Target, an SRPBCC domain-containing protein from a Saprospiraceae bacterium (possibly one domain of it): MIRIEKQFQAPITKVWDAISNKDTMKKWYFDIPDFELQVGHEFNFLAGPPDGKEWHHRCVIRKLVPEKILSHSWTYPGYEGETLVTWELIKVSDEVTQVNFCQEFIVPFPEEVDELHQENFQEGWTYIINIGLKEFLENE
Binder, a nanobody, as it stands at the start: QVQLVESGGGLVQAGGSLRLSCAASGFTVEYLNMAWYRQAPGKEREWVAAIKGDDGSTKYADSVKGRFTISRDNAKNTVYLQMNSLKPEDTAVYYCYVRFFYGYWGQGTQVTVSA

Folding the sequences together gives this model.
């Protein structure tokens, strides 16, 4: 299980928009053109090295509580594994929001696939949240 | 898009020096762990050196310790490998690597050390 907690100098409405609006996500996160904010909606995107394997991500929204919780699966078609990503937002004040991020490995990815090792996700999520999201939210 | 572009390879005599560069784009080198690997003909790719994103601490394979230095220039978003006292067994294609969800490799730069 991966857990990352960070407070941001941003109102909760801004943080929620950053994780739930595909046009905003494109600025700091992934480009997910078929993203729609609805429980049961499946979204798909490609990411990875440009001269290497692009990874097909398949995600299904499992839980949605506006400005509080967004949870979705995170899987790769053609590979074993089932994981659940959860974004939890806590209003600390009008100008400060805490994000509690979690990825649960319900069924782990295949160990023989080096790219899907859990430490890669730990490092990637840590960078995206602690650096990428912070820079986006606090510097506009 | 994460991209890594190595440069600075070439032909050098034993005892000589080279400095390899790895220019990065799509992420900030200061905040991610980066490494150099190398692959000699007919051999497995092997780890050479690493620099940590958080505190900039470095680690080296025993075969290069004391001869190679990994460093970074955050303003240029570039990681370096200074290679001194080169030996023929250092002949390899050298690859820059970053772990950012997936393993990203550069295209490699050839280093050839003649006796």

Both chains are numbered sequentially from their first residue, so the nanobody's numbers do not follow an antibody scheme. Nothing here is measured in a laboratory: the structures and the binding effects are all computational predictions.

The site on the target combines three surfaces. A helix offers Asn120, Phe121, Gly124, Tyr127, Ile128 and Ile131, a largely greasy face. Strands contribute Ala47, Trp55, His57 and Trp74. Loops add Phe30, Gly48, Pro49, Tyr76 and two acids, Asp114 and Glu115. The nanobody meets this site with its first and third binding loops, CDR1 and CDR3. In the starting model, binder Tyr31 and Leu32 lie against target Tyr127, binder Phe101 sits among Phe30, Phe121, Gly124, Trp125 and Ile128, and binder Tyr102 reaches Trp55, His57 and Tyr76.

Each candidate below alters the template, meaning the best-predicted design so far. Try to guess each answer before reading on.

Problem: The first candidate carries two changes in CDR3, phenylalanine 101 to tyrosine and glycine 103 to lysine. One adds a hydroxyl to an aromatic ring; the other puts a long, positive side chain where there was none. How does the pair fare?

Solution: It is predicted to bind far worse, so the template stays. Phe101 fills a greasy patch around target Phe121 and Ile128, while Gly103 only grazes Pro49 and Glu115. With both changes the model settles on no reliable binding arrangement. A polar hydroxyl may suit that greasy patch poorly, but the two changes come together and neither can be blamed alone.

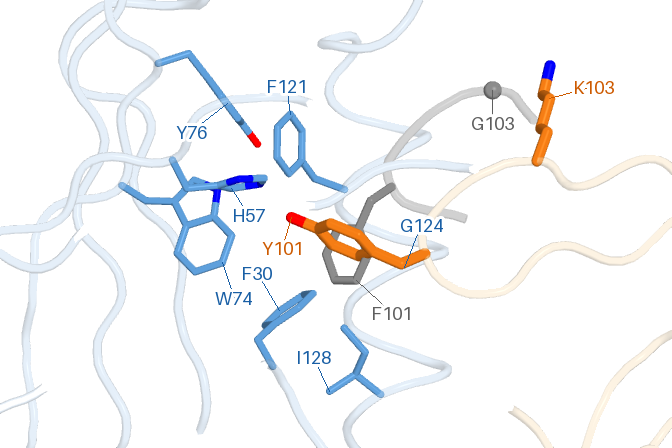
Phenylalanine 101 to tyrosine and glycine 103 to lysine, with the old side chains in gray, the new in orange and target residues such as Phe30, Phe121, Gly124 and Ile128 in blue. In every panel, a dashed line is a polar contact in that particular model; only those that persist from model to model count as bonds in the text.

Problem: The next candidate makes one small change in CDR1, valine 29 to isoleucine. Both side chains are greasy and branched, and isoleucine is one carbon larger. Does that matter?

Solution: The change is predicted to diminish binding, and the template is kept. Val29 has no lasting contact with the target, and with Ile29 the model no longer gives a trustworthy pose. The contacts do not explain the loss; the extra bulk may disturb the loop itself.

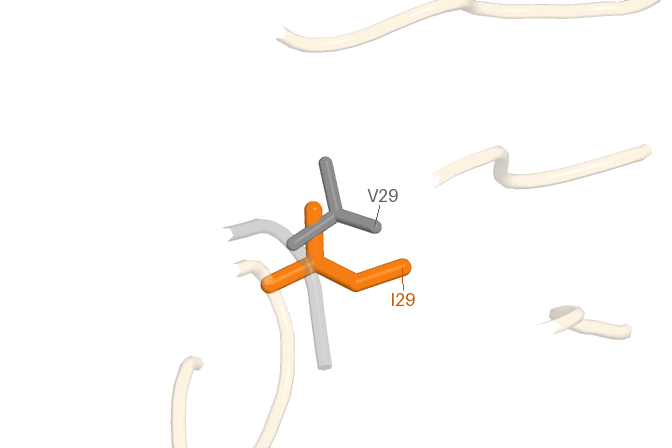
Valine 29 to isoleucine, with no target residue close enough to be drawn.

Problem: Back in CDR3, a candidate turns glycine 103 to aspartate. A residue with no side chain gains a negative charge, close to an acidic part of the target. Better or worse?

Solution: Better: there is a plain predicted gain, and this candidate becomes the template. Asp103 itself ends up near target Glu115, a like charge that should not help. The changes around it look more favorable. Binder Arg99 gives up its hydrogen bond to Asn120, forms a salt bridge with target Asp114 and lies against Glu115, and Tyr102 now touches Gly48. Asn33 loses its hydrogen bond to Glu123. The benefit probably comes through the rearranged Arg99 rather than from Asp103 directly.

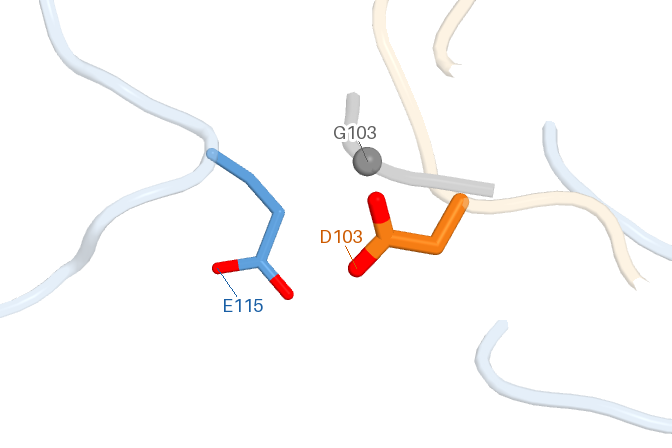
Glycine 103 to aspartate, shown with target Glu115.

Problem: CDR2, the middle binding loop, has a lysine at position 52. One candidate changes lysine 52 to serine, replacing a long positive side chain with a short neutral one. What follows?

Solution: The candidate is predicted to bind worse, and the template stands. Neither Lys52 nor Ser52 keeps a steady contact with the target, so the contacts give no reason. Losing a positive charge on the side facing an acidic site may play a part, but that is only a guess.

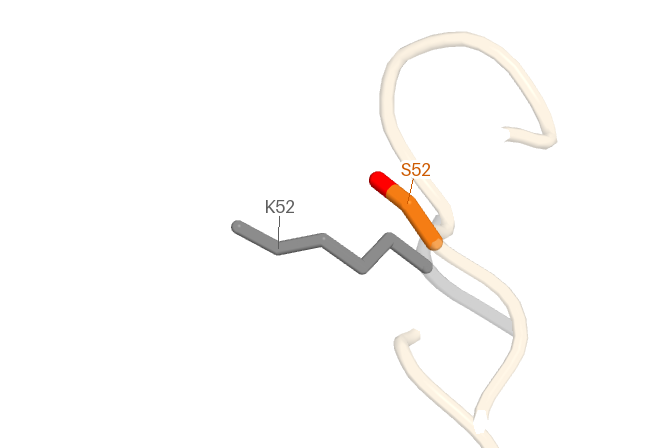
Lysine 52 to serine, with no target residue near enough to be drawn.

Problem: Now a candidate swaps one positive residue for another in CDR3, arginine 99 to lysine. The charge is kept, but the broad, flat end of arginine is gone. Is charge enough?

Solution: Apparently not, since the predicted loss is large and the template is unchanged. Arg99 holds a salt bridge with target Asp114 and rests on Glu115 and Asn120; Lys99 keeps only the contact with Asn120. Nearby, the hydrogen bond from the backbone of Phe101 to Asn120 disappears, as does Tyr102's contact with Gly48. Arginine's larger charged group probably serves this acidic corner better.

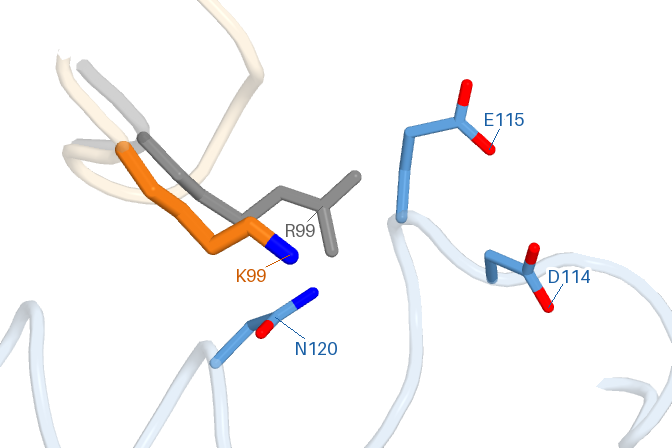
Arginine 99 to lysine, shown with target Asp114, Glu115 and Asn120.

Problem: Position 103 comes up again, with aspartate 103 to valine. The negative charge near target Glu115 is replaced by a small greasy side chain. Does removing the like charge help?

Solution: This candidate is predicted to bind far worse, and Asp103 remains in the template. Val103 only brushes Pro49 and Asn120. Meanwhile Arg99 loses both its salt bridge with Asp114 and its contact with Glu115. This again suggests that Asp103 matters mostly through the placement of Arg99.

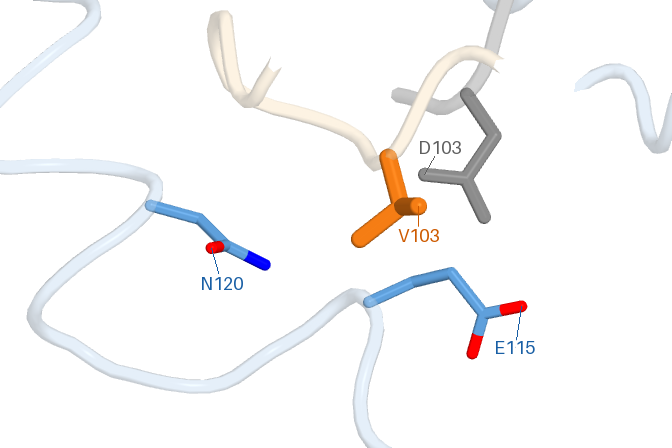
Aspartate 103 to valine, shown with target Glu115 and Asn120.

Problem: What if the charge at this position is reversed instead? The candidate changes aspartate 103 to lysine, placing a positive side chain beside the target's acids.

Solution: A predicted loss again, though not one of the large ones, and the template holds. Lys103 does what its charge suggests: it forms a salt bridge with target Asp114 and lies against Glu115. But Arg99 gives up those same partners and returns to a hydrogen bond with Asn120, while Phe101 loses its backbone hydrogen bond there. One positive residue seems to displace the other, so little is gained overall.

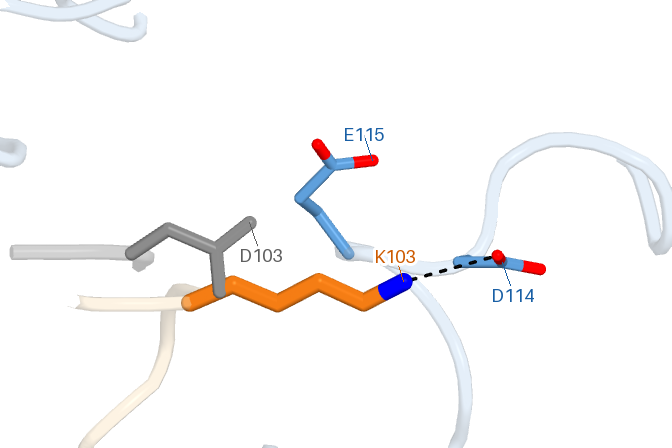
Aspartate 103 to lysine, shown with target Asp114 and Glu115.

Problem: A further candidate alters both partners of this corner at once, arginine 99 to asparagine and aspartate 103 to tyrosine. Two charged residues become neutral, one of them small and one large and aromatic. Where does that lead?

Solution: To a far worse predicted binder, leaving the template as it is. The salt bridge from Arg99 to target Asp114 cannot form with asparagine, which carries no charge, and the model finds no dependable pose for either new residue. Because the two changes are tested together, their shares of the loss are unknown.

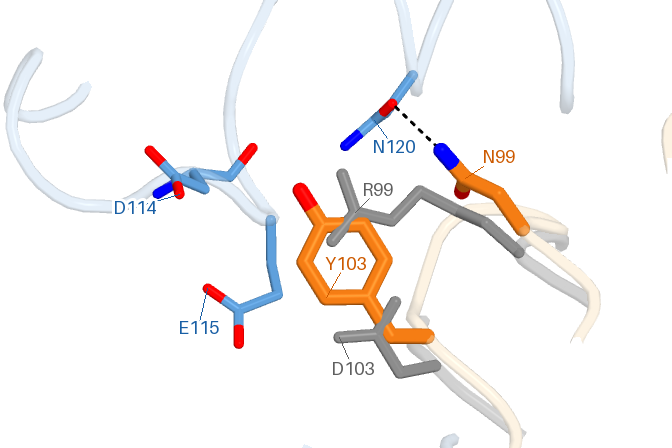
Arginine 99 to asparagine and aspartate 103 to tyrosine, shown with target Asp114, Glu115 and Asn120.

Problem: Two CDR3 tyrosines change in the next candidate, tyrosine 102 to aspartate and tyrosine 104 to serine. Both lose their aromatic rings, and one gains a negative charge. What is the effect?

Solution: The pair is predicted to diminish binding severely, and the template is retained. Tyr102 lies against Ala47, Gly48, Trp55 and His57 and hydrogen-bonds to His57 and Tyr76; Tyr104 covers Gly48 and Pro49. The altered design has no convincing pose. Losing two broad rings probably removes much of the contact with the strands, though the changes are not separated.

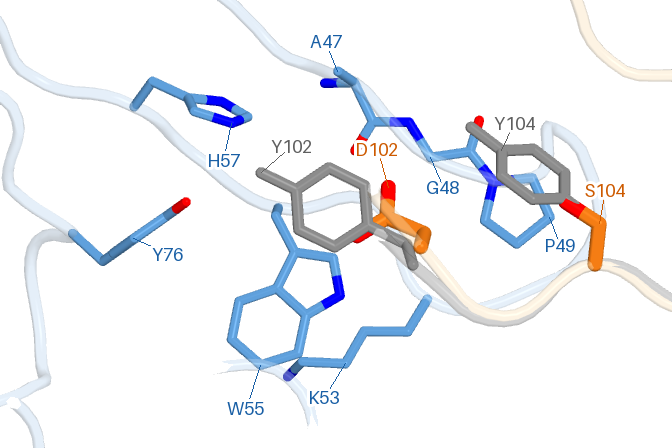
Tyrosine 102 to aspartate and tyrosine 104 to serine, laid onto the earlier design's pose, with target residues including Trp55, His57 and Tyr76.

Problem: One candidate joins a change in CDR1, threonine 28 to arginine, with one in CDR3, phenylalanine 101 to leucine. The first adds a long positive side chain; the second trades a ring for a smaller greasy group. How do they do together?

Solution: Together they are predicted to boost binding, and the candidate becomes the template. The contacts alone would not suggest it. Residue 28 keeps its backbone hydrogen bond to target Tyr127, and no contact is seen for the arginine side chain. Leu101 still touches Phe30 and Gly124 and keeps its backbone hydrogen bond to Asn120, but loses Phe121, Trp125 and Ile128. Which change brings the gain remains open.

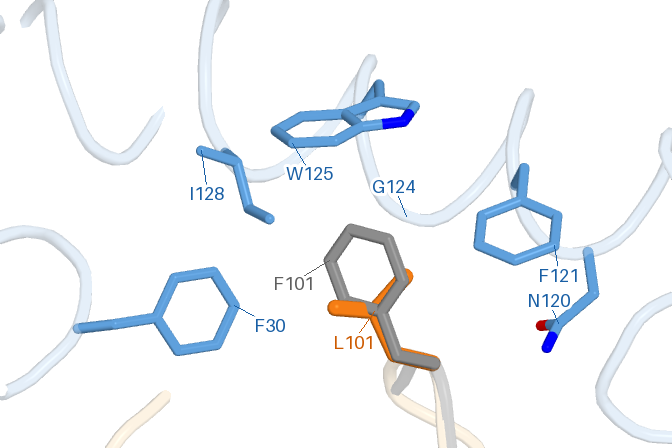
Phenylalanine 101 to leucine, one of the two changes, shown with target Phe30, Asn120, Phe121, Gly124, Trp125 and Ile128.

Problem: Next door, a candidate makes the same kind of swap, phenylalanine 100 to leucine. Can this position also do without its ring?

Solution: It can: the candidate is predicted to bind better and is the new template. Leu100 keeps its contact with target Tyr127 but gives up Ile128. Its neighbor Leu101 picks up Ile128 and also Phe121. A smaller side chain at 100 may leave room for Leu101 to settle more deeply into the greasy patch.

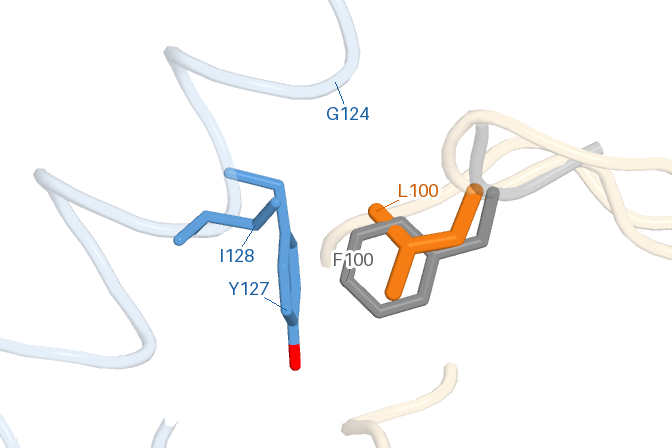
Phenylalanine 100 to leucine, shown with target Gly124, Tyr127 and Ile128.

Problem: If smaller is possible at this position, how small? The candidate changes leucine 100 to alanine, leaving a greasy stub.

Solution: The predicted loss is large, and Leu100 stays in the template. Leu100 rests on target Tyr127, and once it is cut back to alanine the model offers no firm pose. Alanine probably has too little greasy surface to cover that ring.

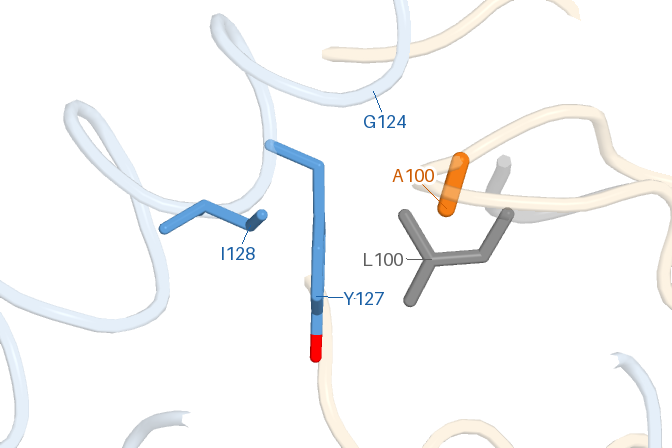
Leucine 100 to alanine, shown with target Gly124, Tyr127 and Ile128.

Problem: Both leucines change in the following candidate, leucine 100 to glycine and leucine 101 to isoleucine. One side chain vanishes; the other keeps its size but changes shape. What becomes of binding?

Solution: It is predicted to be far worse, and the template does not move. Leu100 covers Tyr127, while Leu101 reaches Phe121, Gly124 and Ile128 and hydrogen-bonds to Asn120 through its backbone. With the changes made, no pose can be trusted. Losing the side chain at 100 fits the alanine result, but the effect of isoleucine at 101 cannot be told apart.

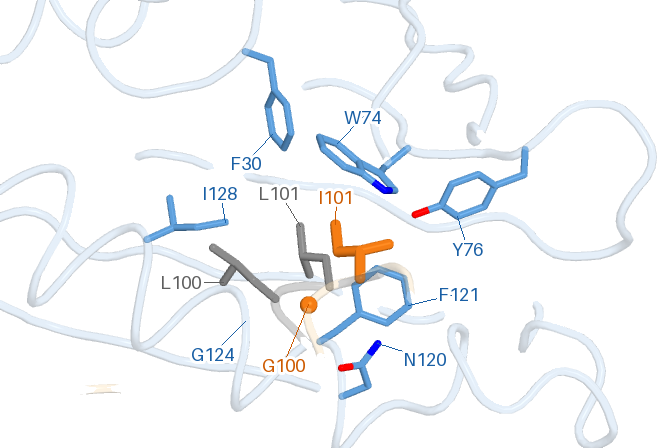
Leucine 100 to glycine and leucine 101 to isoleucine, laid onto the earlier design's pose, with target residues including Asn120, Phe121, Gly124 and Ile128.

Problem: In CDR1, a candidate changes leucine 32 to glutamate, replacing a greasy side chain with a negatively charged one. What does the target make of it?

Solution: Binding is predicted to be far worse, so the template keeps its leucine. Leu32 lies against the ring of target Tyr127, and with Glu32 the modelled complex is no longer reliable. A charged group is probably a poor replacement for greasy contact with that ring.

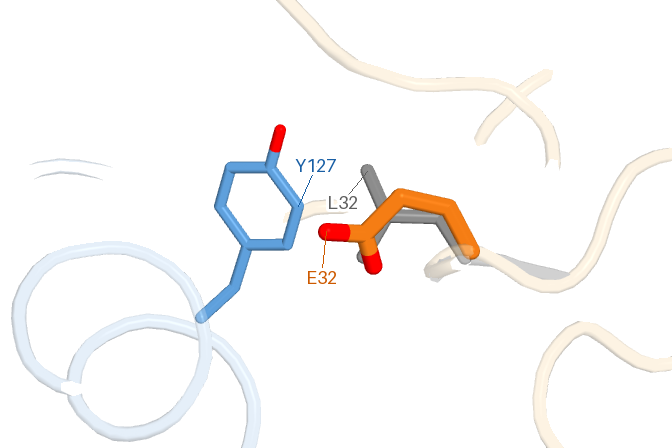
Leucine 32 to glutamate, laid onto the earlier design's pose, shown with target Tyr127.

Problem: Would an aromatic side chain do at the same place? Here the change is leucine 32 to tyrosine, which is larger and carries a hydroxyl.

Solution: No, this too is predicted to diminish binding greatly, and the template is unaltered. Tyrosine could in principle stack on target Tyr127, yet the model shows no secure pose. The position may have limited room for a bigger side chain.

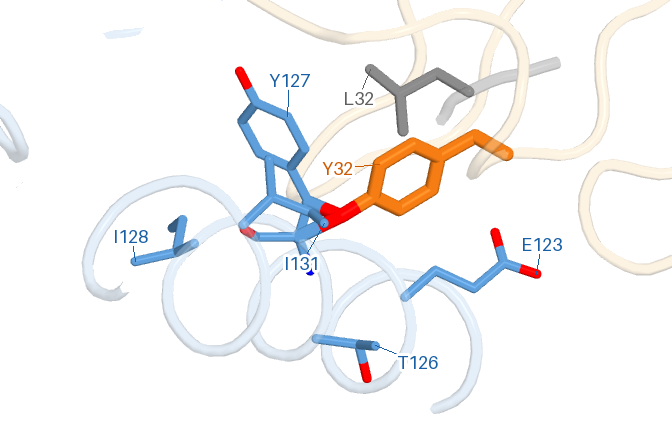
Leucine 32 to tyrosine, shown with target Glu123, Thr126, Tyr127, Ile128 and Ile131.

Problem: Tyrosine is also tried in CDR3, with leucine 100 to tyrosine. It brings a ring back to position 100, plus a hydroxyl. Is more contact better?

Solution: The candidate is predicted to bind worse, and the template remains. Tyr100 does touch more, reaching both Tyr127 and Ile128. Leu101, however, trades its contact with Phe121 for one with Phe30. As with the earlier phenylalanine, a large ring at 100 may crowd its neighbor out of its better place.

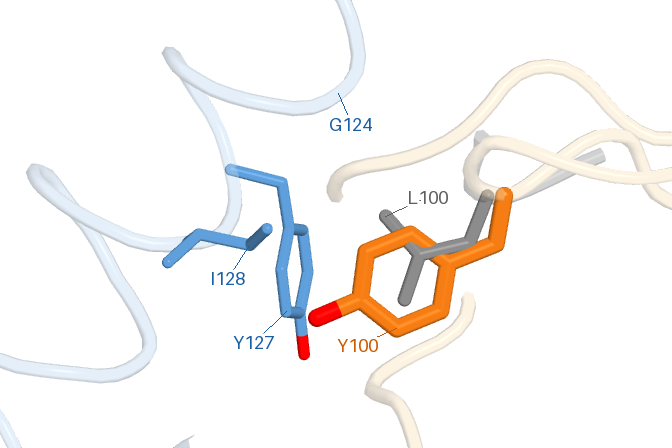
Leucine 100 to tyrosine, shown with target Gly124, Tyr127 and Ile128.

Problem: Another candidate couples leucine 32 to asparagine with arginine 99 to leucine. A greasy residue turns polar in CDR1, and a charged one turns greasy in CDR3. What is the result?

Solution: A large predicted loss, with the template carried on as before. Leu32's contact with target Tyr127 and Arg99's salt bridge with Asp114 are both put at risk, and no credible pose emerges. Each change swaps the kind of chemistry its surroundings seem to favor, but the pair does not show which one costs more.

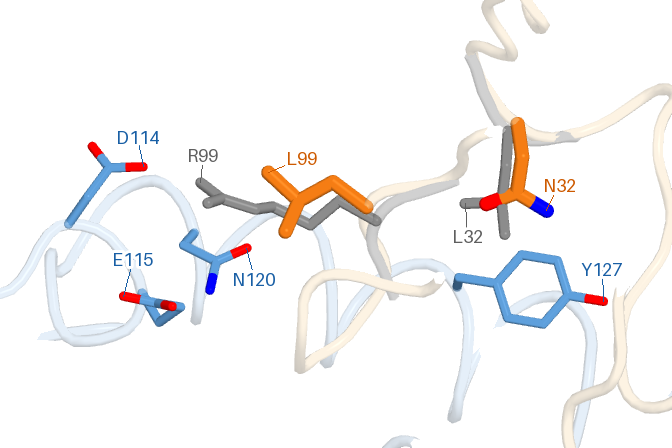
Leucine 32 to asparagine and arginine 99 to leucine, laid onto the earlier design's pose, with target Asp114, Glu115, Asn120 and Tyr127.

Problem: The last candidate changes phenylalanine 27 to tyrosine, at the start of CDR1. The ring stays and a single hydroxyl is added. Can so slight a change matter?

Solution: It is predicted to bind far worse, and the template stands as the overall best. Phe27 lies against target Tyr127, and with Tyr27 the model has no dependable pose. The added hydroxyl may be unwelcome in greasy surroundings, though the contacts do not account for so large an effect.

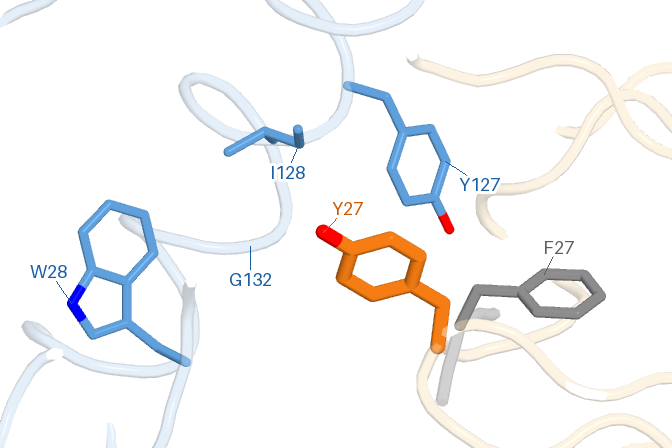
Phenylalanine 27 to tyrosine, shown with target Trp28, Tyr127, Ile128 and Gly132.

The best design overall differs from the start by threonine 28 to arginine, phenylalanine 100 to leucine, phenylalanine 101 to leucine and glycine 103 to aspartate, and it is predicted to bind far better than the starting nanobody.
Final design: QVQLVESGGGLVQAGGSLRLSCAASGFRVEYLNMAWYRQAPGKEREWVAAIKGDDGSTKYADSVKGRFTISRDNAKNTVYLQMNSLKPEDTAVYYCYVRLLYDYWGQGTQVTVSA

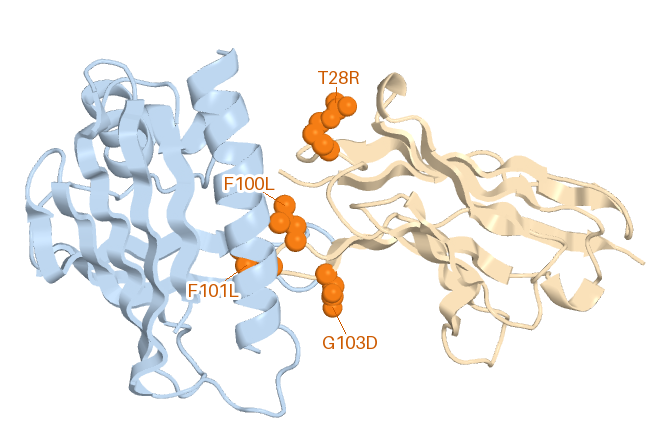
The whole final complex, with the target in pale blue, the binder in pale orange and the side chains that differ from the start as orange spheres.

What does this target want from a binder? The predictions favor greasy side chains of the right size against its helix. Around target Tyr127, they favor keeping Phe27 and Leu32; tyrosine at either place is predicted to cost a great deal, as is glutamate at 32. At position 100 they favor leucine, because alanine seems too small and the larger rings of phenylalanine and tyrosine do less well. Leucine at 101 sits well beside Phe121, Gly124 and Ile128, but it arrived together with Arg28, so its own share of the gain is unproven, as is that of the arginine.

At the acidic corner, the predictions favor arginine at 99, where it can pair with Asp114; even lysine falls well short. Aspartate at 103 works best alongside it, ahead of glycine, valine and lysine, despite lying near Glu115. The lesson is to judge a charge by what it does to its neighbors as well as by its nearest partner.

Toward the strands, Tyr102 and Tyr104 offer broad rings, and Tyr102 adds hydrogen bonds to His57 and Tyr76. Keeping both is the safer course, though they were only ever changed together. Finally, Val29 and Lys52 are best left alone: neither holds the target steadily, yet changing either is predicted to weaken binding. A residue without contacts is not necessarily free to change.